Mutating a nanobody against an actinomycete cupin

The target was a cupin from Actinomycetes, possibly a single domain of the full protein.

Target sequence: MKYVQSGGTTAAGPSDWFTGAVYIDGVQSPGEDSTLSCAHVRFTPGARTFWHTHPQGQTLYVTDGIGWVGTRTSTTQEIRPGDVVFIEPGEEHWHGATPERFMSHVALNEADDEGRVVTWLDPVTDDEYSA

Starting nanobody, numbered sequentially along the chain: QVQLVESGGGLVQTGDSLRLSCAASGRTGAIQVLGWFRQAPGKERELVAAILANGTTTYYADFAKGRFTISRDNAKNMLYLRMSSLKPEDTAVYYCAANSFFLIDGGGFEADYWGQGTQVTVSS

Predicted starting complex, target first:
């Protein structure tokens, strides 16, 4: 059993992978004993990820606020606290807050055999964000 | 499952330049952030500089800004720290470090992997 007390350091999401201000608390890193990757991610109004993929998929569990999620083949989907989003392996997607509200979620991913959890693509444009 | 090996430390004079290298091997696909830390005698380990593994975003401690440059070569799995205008207070063991999560704010992160360290000694 390993116990990690709350109140650890919050990271700012880098501008290479996020539009707007995003803040990230690591929950679990993949390693020798588990492939699980887990973070608690907080988006300010209008902030969102770039387009990206996960080789083993992604699960989002929304904890607060109102957010949006989009794929290349769907219109923007609203997400609210308690909602769960399942992203398929290799599926290009993005997620973030609405223009008016904060949004936070837990993100769960699995590392592949090479330790990869994510591949980052291009920014989500304002038009794509509002579509 | 990631191994980090530093090299390039040594004894230099005030005002000299020195380049540190760190070779990464193993499950390097898990690395999201690479960085250099240092620990002087009797002090706590502190961040020197960090860089995103898949980007160009860099972070520097205040004492490193303008004097140190972090860089990387993904094809060779190498991390570098070029130190210029070295001062006696830069004397420390320098550690290469890696994290499988995003950079923690303000030039710090909790590293998952550490090298053994390389000594840098700056004489007056």
């Amino acid at each position: 059993m390993k116990y990690v007390q709350s109140g650890g350091t919050t990271a700012a999401g880098p501008s290479d992978w996020f539009t707007g201000a995003v803040y990230i608390d690591g929950v679990q890193s993949p390693g020798e004993d588990s492939t699980l990757s887990c973070a608690h991610v907080r988006f300010t109004p209008g902030a969102r990820t770039f387009w990206h993929t996960h080789p083993q998929g992604q699960t989002l569990y929304v904890t607060d606020g109102i957010g949006w999620v989009g794929t290349r083949t769907s219109t923007t989907q609203e997400i609210r606290p308690g909602d769960v989003v399942f992203i398929e392996p290799g599926e290009e997607h993005w997620h973030g807050a609405t223009p008016e509200r904060f949004m936070s979620h837990v993100a769960l991913n699995e590392a592949d055999d090479e330790g990869r959890v994510v591949t980052w693509l291009d920014p989500v444009t304002d038009d794509e964000y509002s579509a | 499952q990631v191994q980090l090996v530093e090299s390039g430390g040594g004894l230099v004079q005030t005002g000299d330049s020195l380049r540190l290298s760190c070779a990464a091997s193993g499950r390097t696909g898990a690395i999201q952030v690479l960085g250099w830390f240092r620990q002087a005698p009797g002090k706590e380990r502190e961040l020197v500089a960090a860089i995103l593994a898949n980007g160009t975003t860099t972070y520097y401690a205040d004492f490193a800004k303008g004097r140190f440059t972090i860089s990387r070569d993904n094809a060779k799995n190498m991390l570098y720290l070029r130190m210029s205008s070295l001062k006696p207070e830069d004397t420390a063991v320098y550690y290469c470090a890696a994290n499988s999560f995003f950079l923690i704010d303000g030039g710090g992160f909790e590293a998952d992997y550490w090298g053994q360290g390389t000594q840098v000694t700056v004489s007056s």

All structures and binding effects described here were predicted, and none were measured.

Step 1. Ile104 in the nanobody's CDR3 was mutated to Met, and the change was computed to be favorable. Ile104 had only grazed the target's Ala11, and the unbranched, more flexible Met made no lasting contact at all. The differences lay elsewhere. In CDR2, the backbone of Asn54 gained a hydrogen bond to the target's Trp17, and Thr56 gained a further one to the target's Asp16. In CDR3, Phe101 picked up the target's Ala11 and lost Ala39. The benefit may have come from a small resettling of the interface, since the contacts of Met104 itself did not explain it. This variant became the template, the design on which further mutations were made.

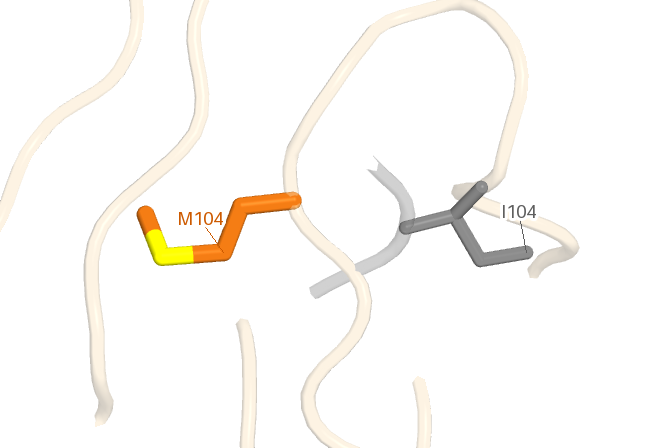
Ile104 to Met, with the old binder laid onto the new pose, the old side chain in gray and the new in orange; target residues, blue in the close-ups, are too distant to be drawn here. These views use one predicted model apiece and draw its polar contacts as dashes; the description keeps to bonds found in a majority of the models.

Step 2. Ala30 to Leu in CDR1, together with Phe101 to Trp in CDR3, outperformed the template in silico. Ala30 had rested against the target's Gly115 and shared a backbone hydrogen bond with it. Leu kept both interactions and also reached the target's Pro30, whose ring offers a nonpolar surface to an aliphatic side chain. Trp101 lay over the target's strand residues Ile24, Asp25 and Gly26, as Phe had, but gave up Ala11. Glycine has no side chain, so it can leave room for a flat ring to lie close to a strand. The nanobody's Ser100 lost its hydrogen bond to the target's Ser29. The added packing plausibly outweighed the losses, though neither mutation could be credited alone. Both were carried forward.

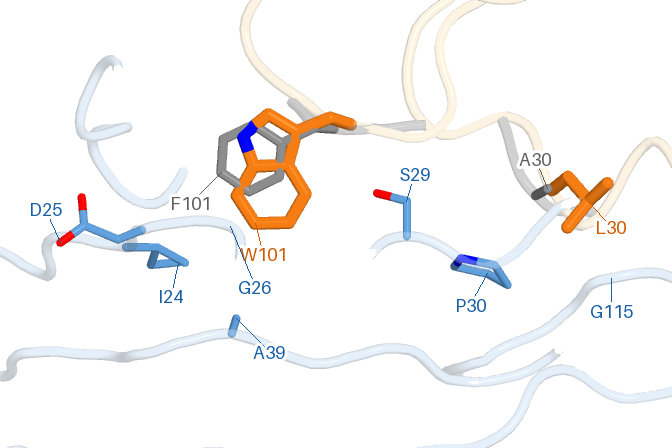
Ala30 to Leu and Phe101 to Trp, with the target's Ile24, Asp25, Gly26, Ser29, Pro30, Ala39 and Gly115.

Step 3. Gly29 to Trp in CDR1 was paired with Leu52 to Phe in CDR2. By the model, this variant was far less likely to bind, and it could not be placed reliably on the target. In the template, Gly29 formed a backbone hydrogen bond with the target's Glu114, while Leu52 sat against Pro14, Asp16 and Trp17 of a target loop. A bulky indole might have disturbed the close approach of the two backbones, or a rigid phenyl ring might have fitted poorly in the space Leu occupied. These possibilities could not be separated, and the template was kept.

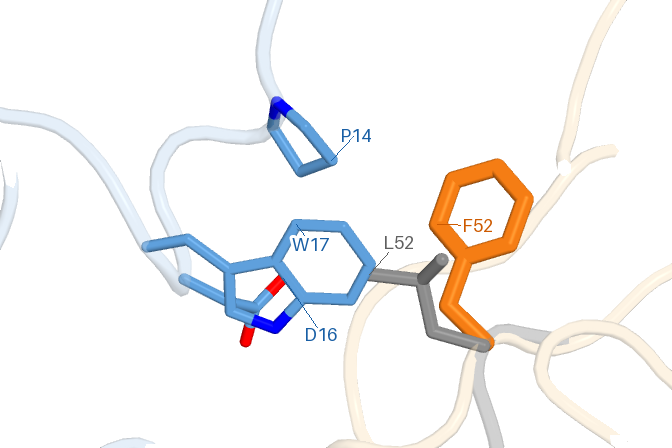
Leu52 to Phe, with the variant laid onto the earlier design's pose beside the target's Pro14, Asp16 and Trp17.

Step 4. Three mutations were made together: Gly55 to Asn in CDR2, and Phe102 to Leu and Leu103 to Ile in CDR3. The combination was computed to be strongly unfavorable and gave no trustworthy binding mode. Gly55 had only brushed the target's Asp16. Phe102 had filled a largely nonpolar patch formed by the target's Ala11, Pro14, Trp17 and Ile24, and Leu103 had leaned on the target's Thr9 and Ala11. Leu offers less flat surface than Phe, Ile branches closer to the backbone than Leu, and Asn allows less backbone freedom than Gly. Any of these could have contributed, and none of the three was retained.

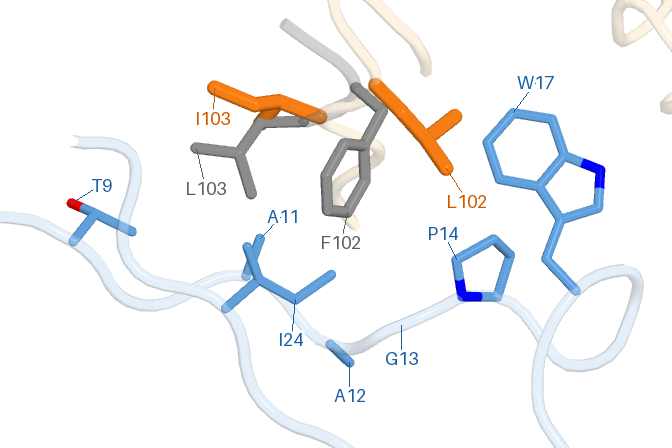
Phe102 to Leu and Leu103 to Ile, near the target's Thr9, Ala11, Pro14, Trp17 and Ile24.

Step 5. With Thr28 to Leu in CDR1 and Phe102 to Tyr in CDR3, the nanobody underperformed in silico by a wide margin. Its position on the target became uncertain, so no new contacts could be assigned. Thr28 had made only marginal contact with the target's Glu114, whereas Phe102 had been well engaged with the nonpolar patch. Tyr adds a hydroxyl that needs both room and a hydrogen-bonding partner, and the patch may have offered neither. That made position 102 the more likely cause, although an effect of Leu28 was not excluded. The template stayed as it was.

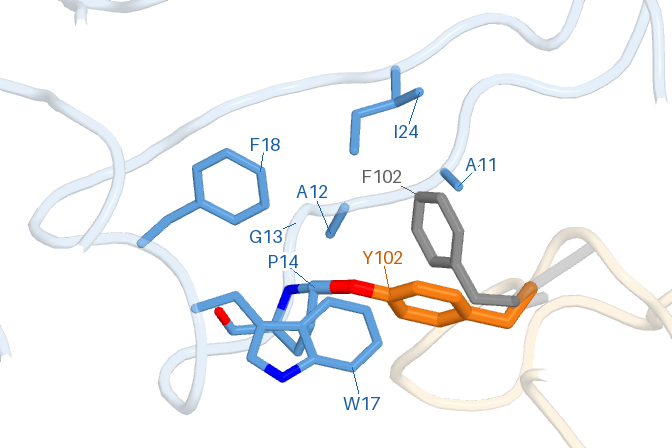
Phe102 to Tyr, among target residues including Ala11, Pro14, Trp17, Phe18 and Ile24.

Step 6. Gly29 to Ala and Leu30 to Phe in CDR1 were combined with Thr56 to Val in CDR2. The result was much less likely to bind, by the model, and had no dependable pose. The template's residues 29 and 30 had been hydrogen-bonded to the backbone of the target's Glu114 and Gly115, an arrangement that an added methyl group or a larger ring might have strained. Thr56 had bonded to the target's Asp16 through both its backbone and its side chain. Val is similar in shape but has no hydroxyl to offer a carboxylate. The loss could not be traced to one mutation, and all three were dropped.

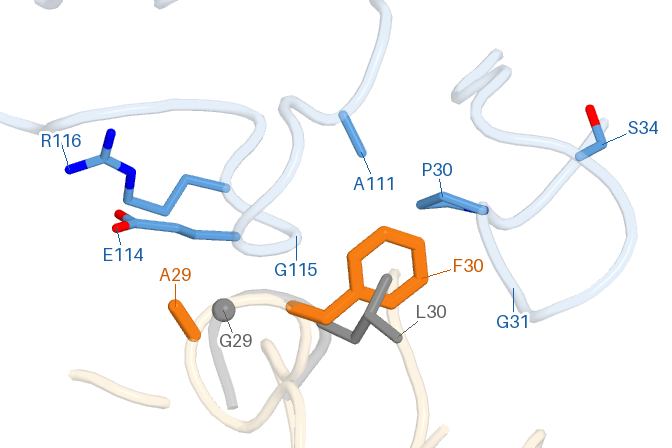
Gly29 to Ala and Leu30 to Phe, beside target residues including Pro30, Glu114, Gly115 and Arg116.

Step 7. Phe102 to Trp, made alone, was computed to be unfavorable. Phe had touched the target's Ala11, Pro14, Trp17 and Ile24. Trp stayed against Trp17 and Ile24 but lost Ala11 and Pro14, so the larger ring engaged less of the patch. This suggested that the site depended on a matching shape, and that extra aromatic surface did not make up for a poorer fit. Phe102 remained in the template.

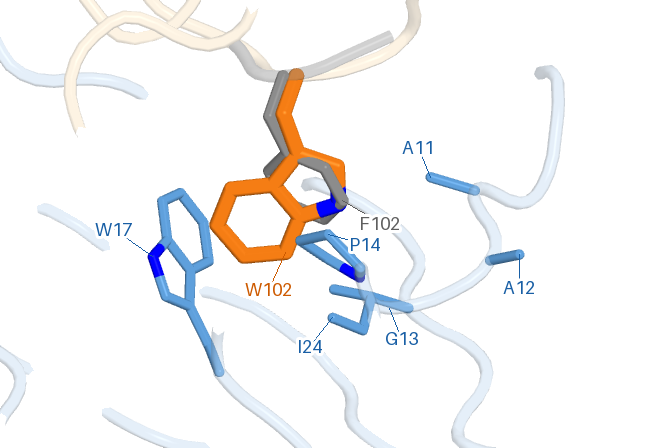
Phe102 to Trp, with the target's Ala11, Pro14, Trp17 and Ile24 among the residues drawn.

Step 8. Mutating Asn54 to Met in CDR2 made the nanobody more likely to bind, by the model. Asn54 had contributed a hydrogen bond to the target's Trp17, but through its backbone, so the bond did not require the amide side chain. Met preserved it and added packing against the target's Trp17 and Trp120. A long, flexible side chain with a polarizable sulfur is well suited to lying against indole rings, and this new nonpolar contact was the probable source of the gain. Met54 joined the template.

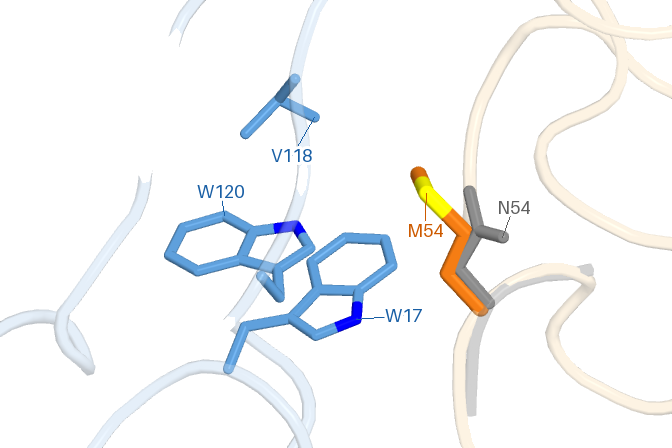
Asn54 to Met, next to the target's Trp17, Val118 and Trp120.

Step 9. Val33 to Leu in CDR1, with Ser100 to Thr and Gly106 to Asn in CDR3, outperformed the template in silico. Positions 33 and 106 had no stable contact with the target before or after. Ser100 had lightly touched the target's Ser29, and Thr, with its extra methyl group, also grazed Pro30. The nanobody's Trp101 meanwhile lost its contact with the target's Asp25. These small shifts did not account for the improvement. Better internal support for the nanobody's loops was possible but was not shown. All three mutations were carried forward as a set.

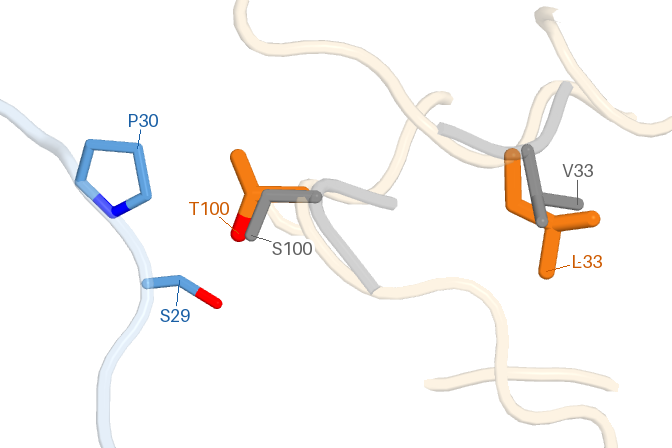
Val33 to Leu and Ser100 to Thr, with the target's Ser29 and Pro30.

Step 10. On its own, Gly55 to Leu in CDR2 was computed to be highly unfavorable, leaving no reliable model of the complex. Gly55 had made little contact with the target's Asp16, but it lay between the nanobody's Met54 and Thr56, both of which were hydrogen-bonded to the target. Glycine can adopt backbone angles that are costly for other residues, and it takes up very little room. A side chain here may therefore have distorted or crowded the loop, which could also have contributed to the result with Asn55 in step 4. Gly55 was kept.

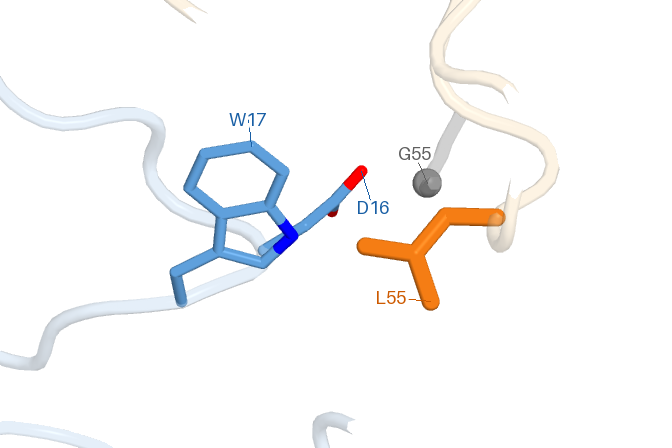
Gly55 to Leu, beside the target's Asp16 and Trp17.

Step 11. Gly108 to Asn in CDR3 was computed to be about neutral. Neither residue made a persistent contact with the target. This glycine apparently had no special role in presenting the binding residues, and a small polar side chain was tolerated in its place. With nothing gained, the template was unchanged.

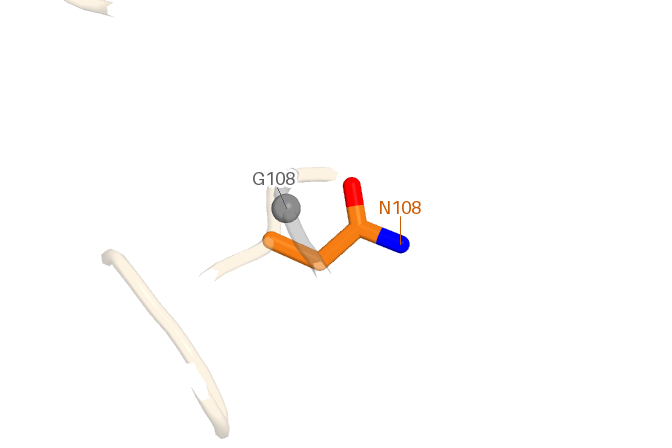
Gly108 to Asn, with no target residue near enough to be drawn.

Step 12. Leu34 to Met in CDR1 and Met104 to Ile in CDR3 together performed on a par with the template in silico. Neither position held a contact with the target before or after, and both mutations exchanged nonpolar residues of similar size. Because the second reversed step 1, the result suggested that Met104 was not essential in this background, unless Met34 had compensated for its removal. The template kept Leu34 and Met104.

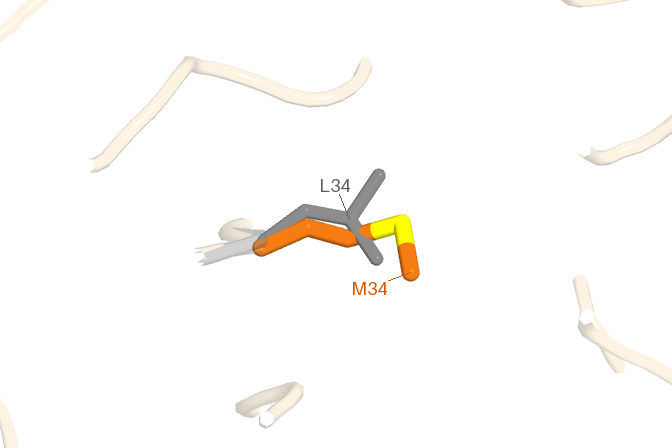
Leu34 to Met, with no target residue within drawing range.

Step 13. After Phe109 in CDR3 was mutated to Met, the nanobody was about as likely to bind as before, by the model. Neither the ring nor its flexible replacement engaged the target consistently. Any role Phe109 had within the nanobody seemed to be served equally well by another hydrophobic side chain. The mutation was not adopted.

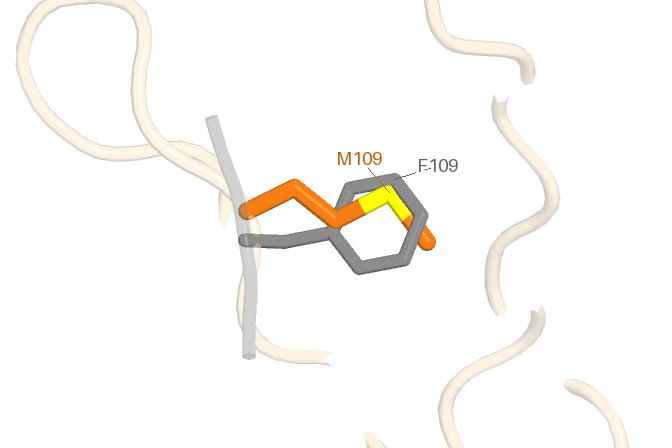
Phe109 to Met, with no target residue close enough to show.

Step 14. Glu110 to Asp in CDR3 made no appreciable difference in silico. The mutation shortened the side chain by one methylene group and preserved its negative charge. Neither acid had a regular partner on the target, so there was presumably no interaction for the shorter reach to disturb. Glu110 stayed.

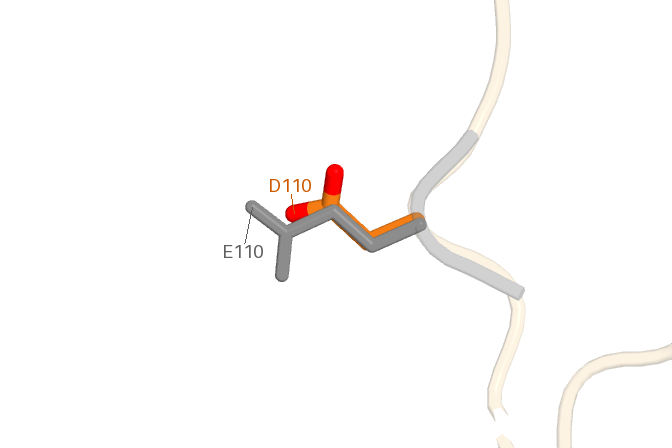
Glu110 to Asp, with no target residue nearby to draw.

Step 15. Gly55 to Thr in CDR2 underperformed the template badly in silico. Where Gly had merely skimmed the target's Asp16, Thr packed against both Asp16 and Trp17. However, the nanobody's neighboring Met54 lost its backbone hydrogen bond to the target's Trp17 and its packing on Trp120. The new contacts thus appeared to come at the expense of more valuable ones. Taken with the Asn and Leu variants, this supported the inference that CDR2 needed the compactness or backbone freedom of glycine here. The mutation was discarded.

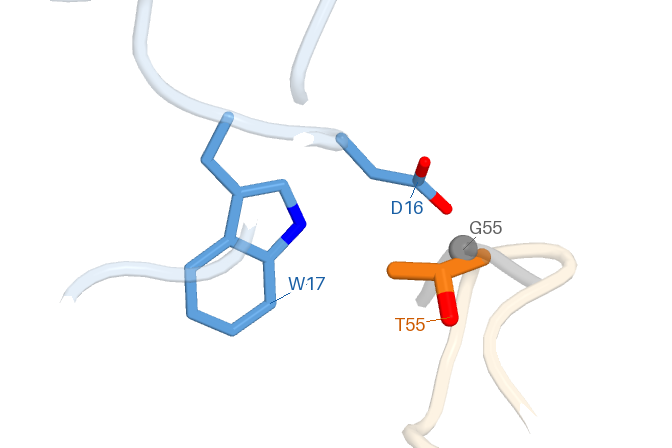
Gly55 to Thr, against the target's Asp16 and Trp17.

Step 16. Gly29 to Lys in CDR1, combined with Phe102 to Leu in CDR3, was computed to be very unfavorable, and no convincing pose emerged. Lys could in principle have paired with the acidic residues of the target's Asp112 to Glu114 stretch, but it replaced the glycine whose backbone had bonded to Glu114. Leu removed the aromatic ring that had spanned the target's Ala11, Pro14, Trp17 and Ile24. Both positions had been changed in earlier variants that fared poorly, and either could have been responsible. The template was retained.

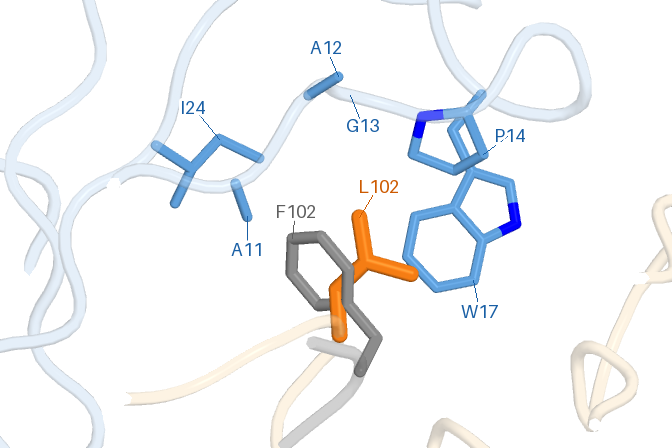
Phe102 to Leu, near target residues including Ala11, Pro14, Trp17 and Ile24.

The best design overall was the template from step 9. It carried Ala30 to Leu, Val33 to Leu, Asn54 to Met, Ser100 to Thr, Phe101 to Trp, Ile104 to Met and Gly106 to Asn. By the model, it was far more likely to bind than the starting nanobody, and its interface was predicted with confidence.

Final sequence: QVQLVESGGGLVQTGDSLRLSCAASGRTGLIQLLGWFRQAPGKERELVAAILAMGTTTYYADFAKGRFTISRDNAKNMLYLRMSSLKPEDTAVYYCAANTWFLMDNGGFEADYWGQGTQVTVSS

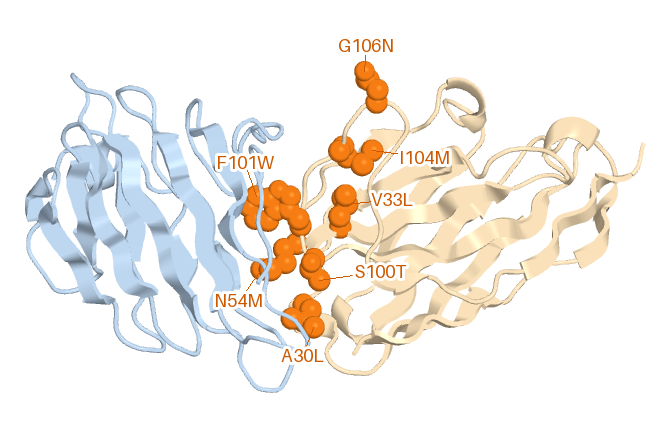
The whole final complex, with the target in pale blue, the nanobody in pale orange and the side chains that differ from the start as orange spheres.

The predictions favored a binder that surrounded the target's Trp17 with closely fitted nonpolar side chains. In CDR3, this meant Phe102 on the target's Ala11, Pro14, Trp17 and Ile24, flanked by Trp101 over Ile24 and Gly26 and by Leu103 on Thr9 and Ala11. In CDR2, it meant Leu52 against the target's Pro14, Asp16 and Trp17, and a flexible hydrophobic residue, Met54, reaching Trp17, Val118 and Trp120 in the final model.

Hydrogen bonds completed the predicted interface. The nanobody's Thr56 and Thr57 held the target's Asp16 through both hydroxyl and backbone groups. In CDR1, Arg27 bonded to the backbone of the target's Asp112 and Asp113, while Gly29 and Leu30 paired with the backbone of Glu114 and Gly115. The aliphatic side chain of Leu30 also covered the target's Pro30.

The predictions argued most directly against adding a side chain at the nanobody's position 55 or enlarging Phe102 to Trp. They also favored avoiding Leu or Tyr at 102 and keeping Gly29, although those substitutions were tested only alongside others. The mutations tried at positions 108 to 110, which had no steady hold on the target, offered no predicted gain. Overall, the model favored added nonpolar packing that left the existing backbone hydrogen bonds intact.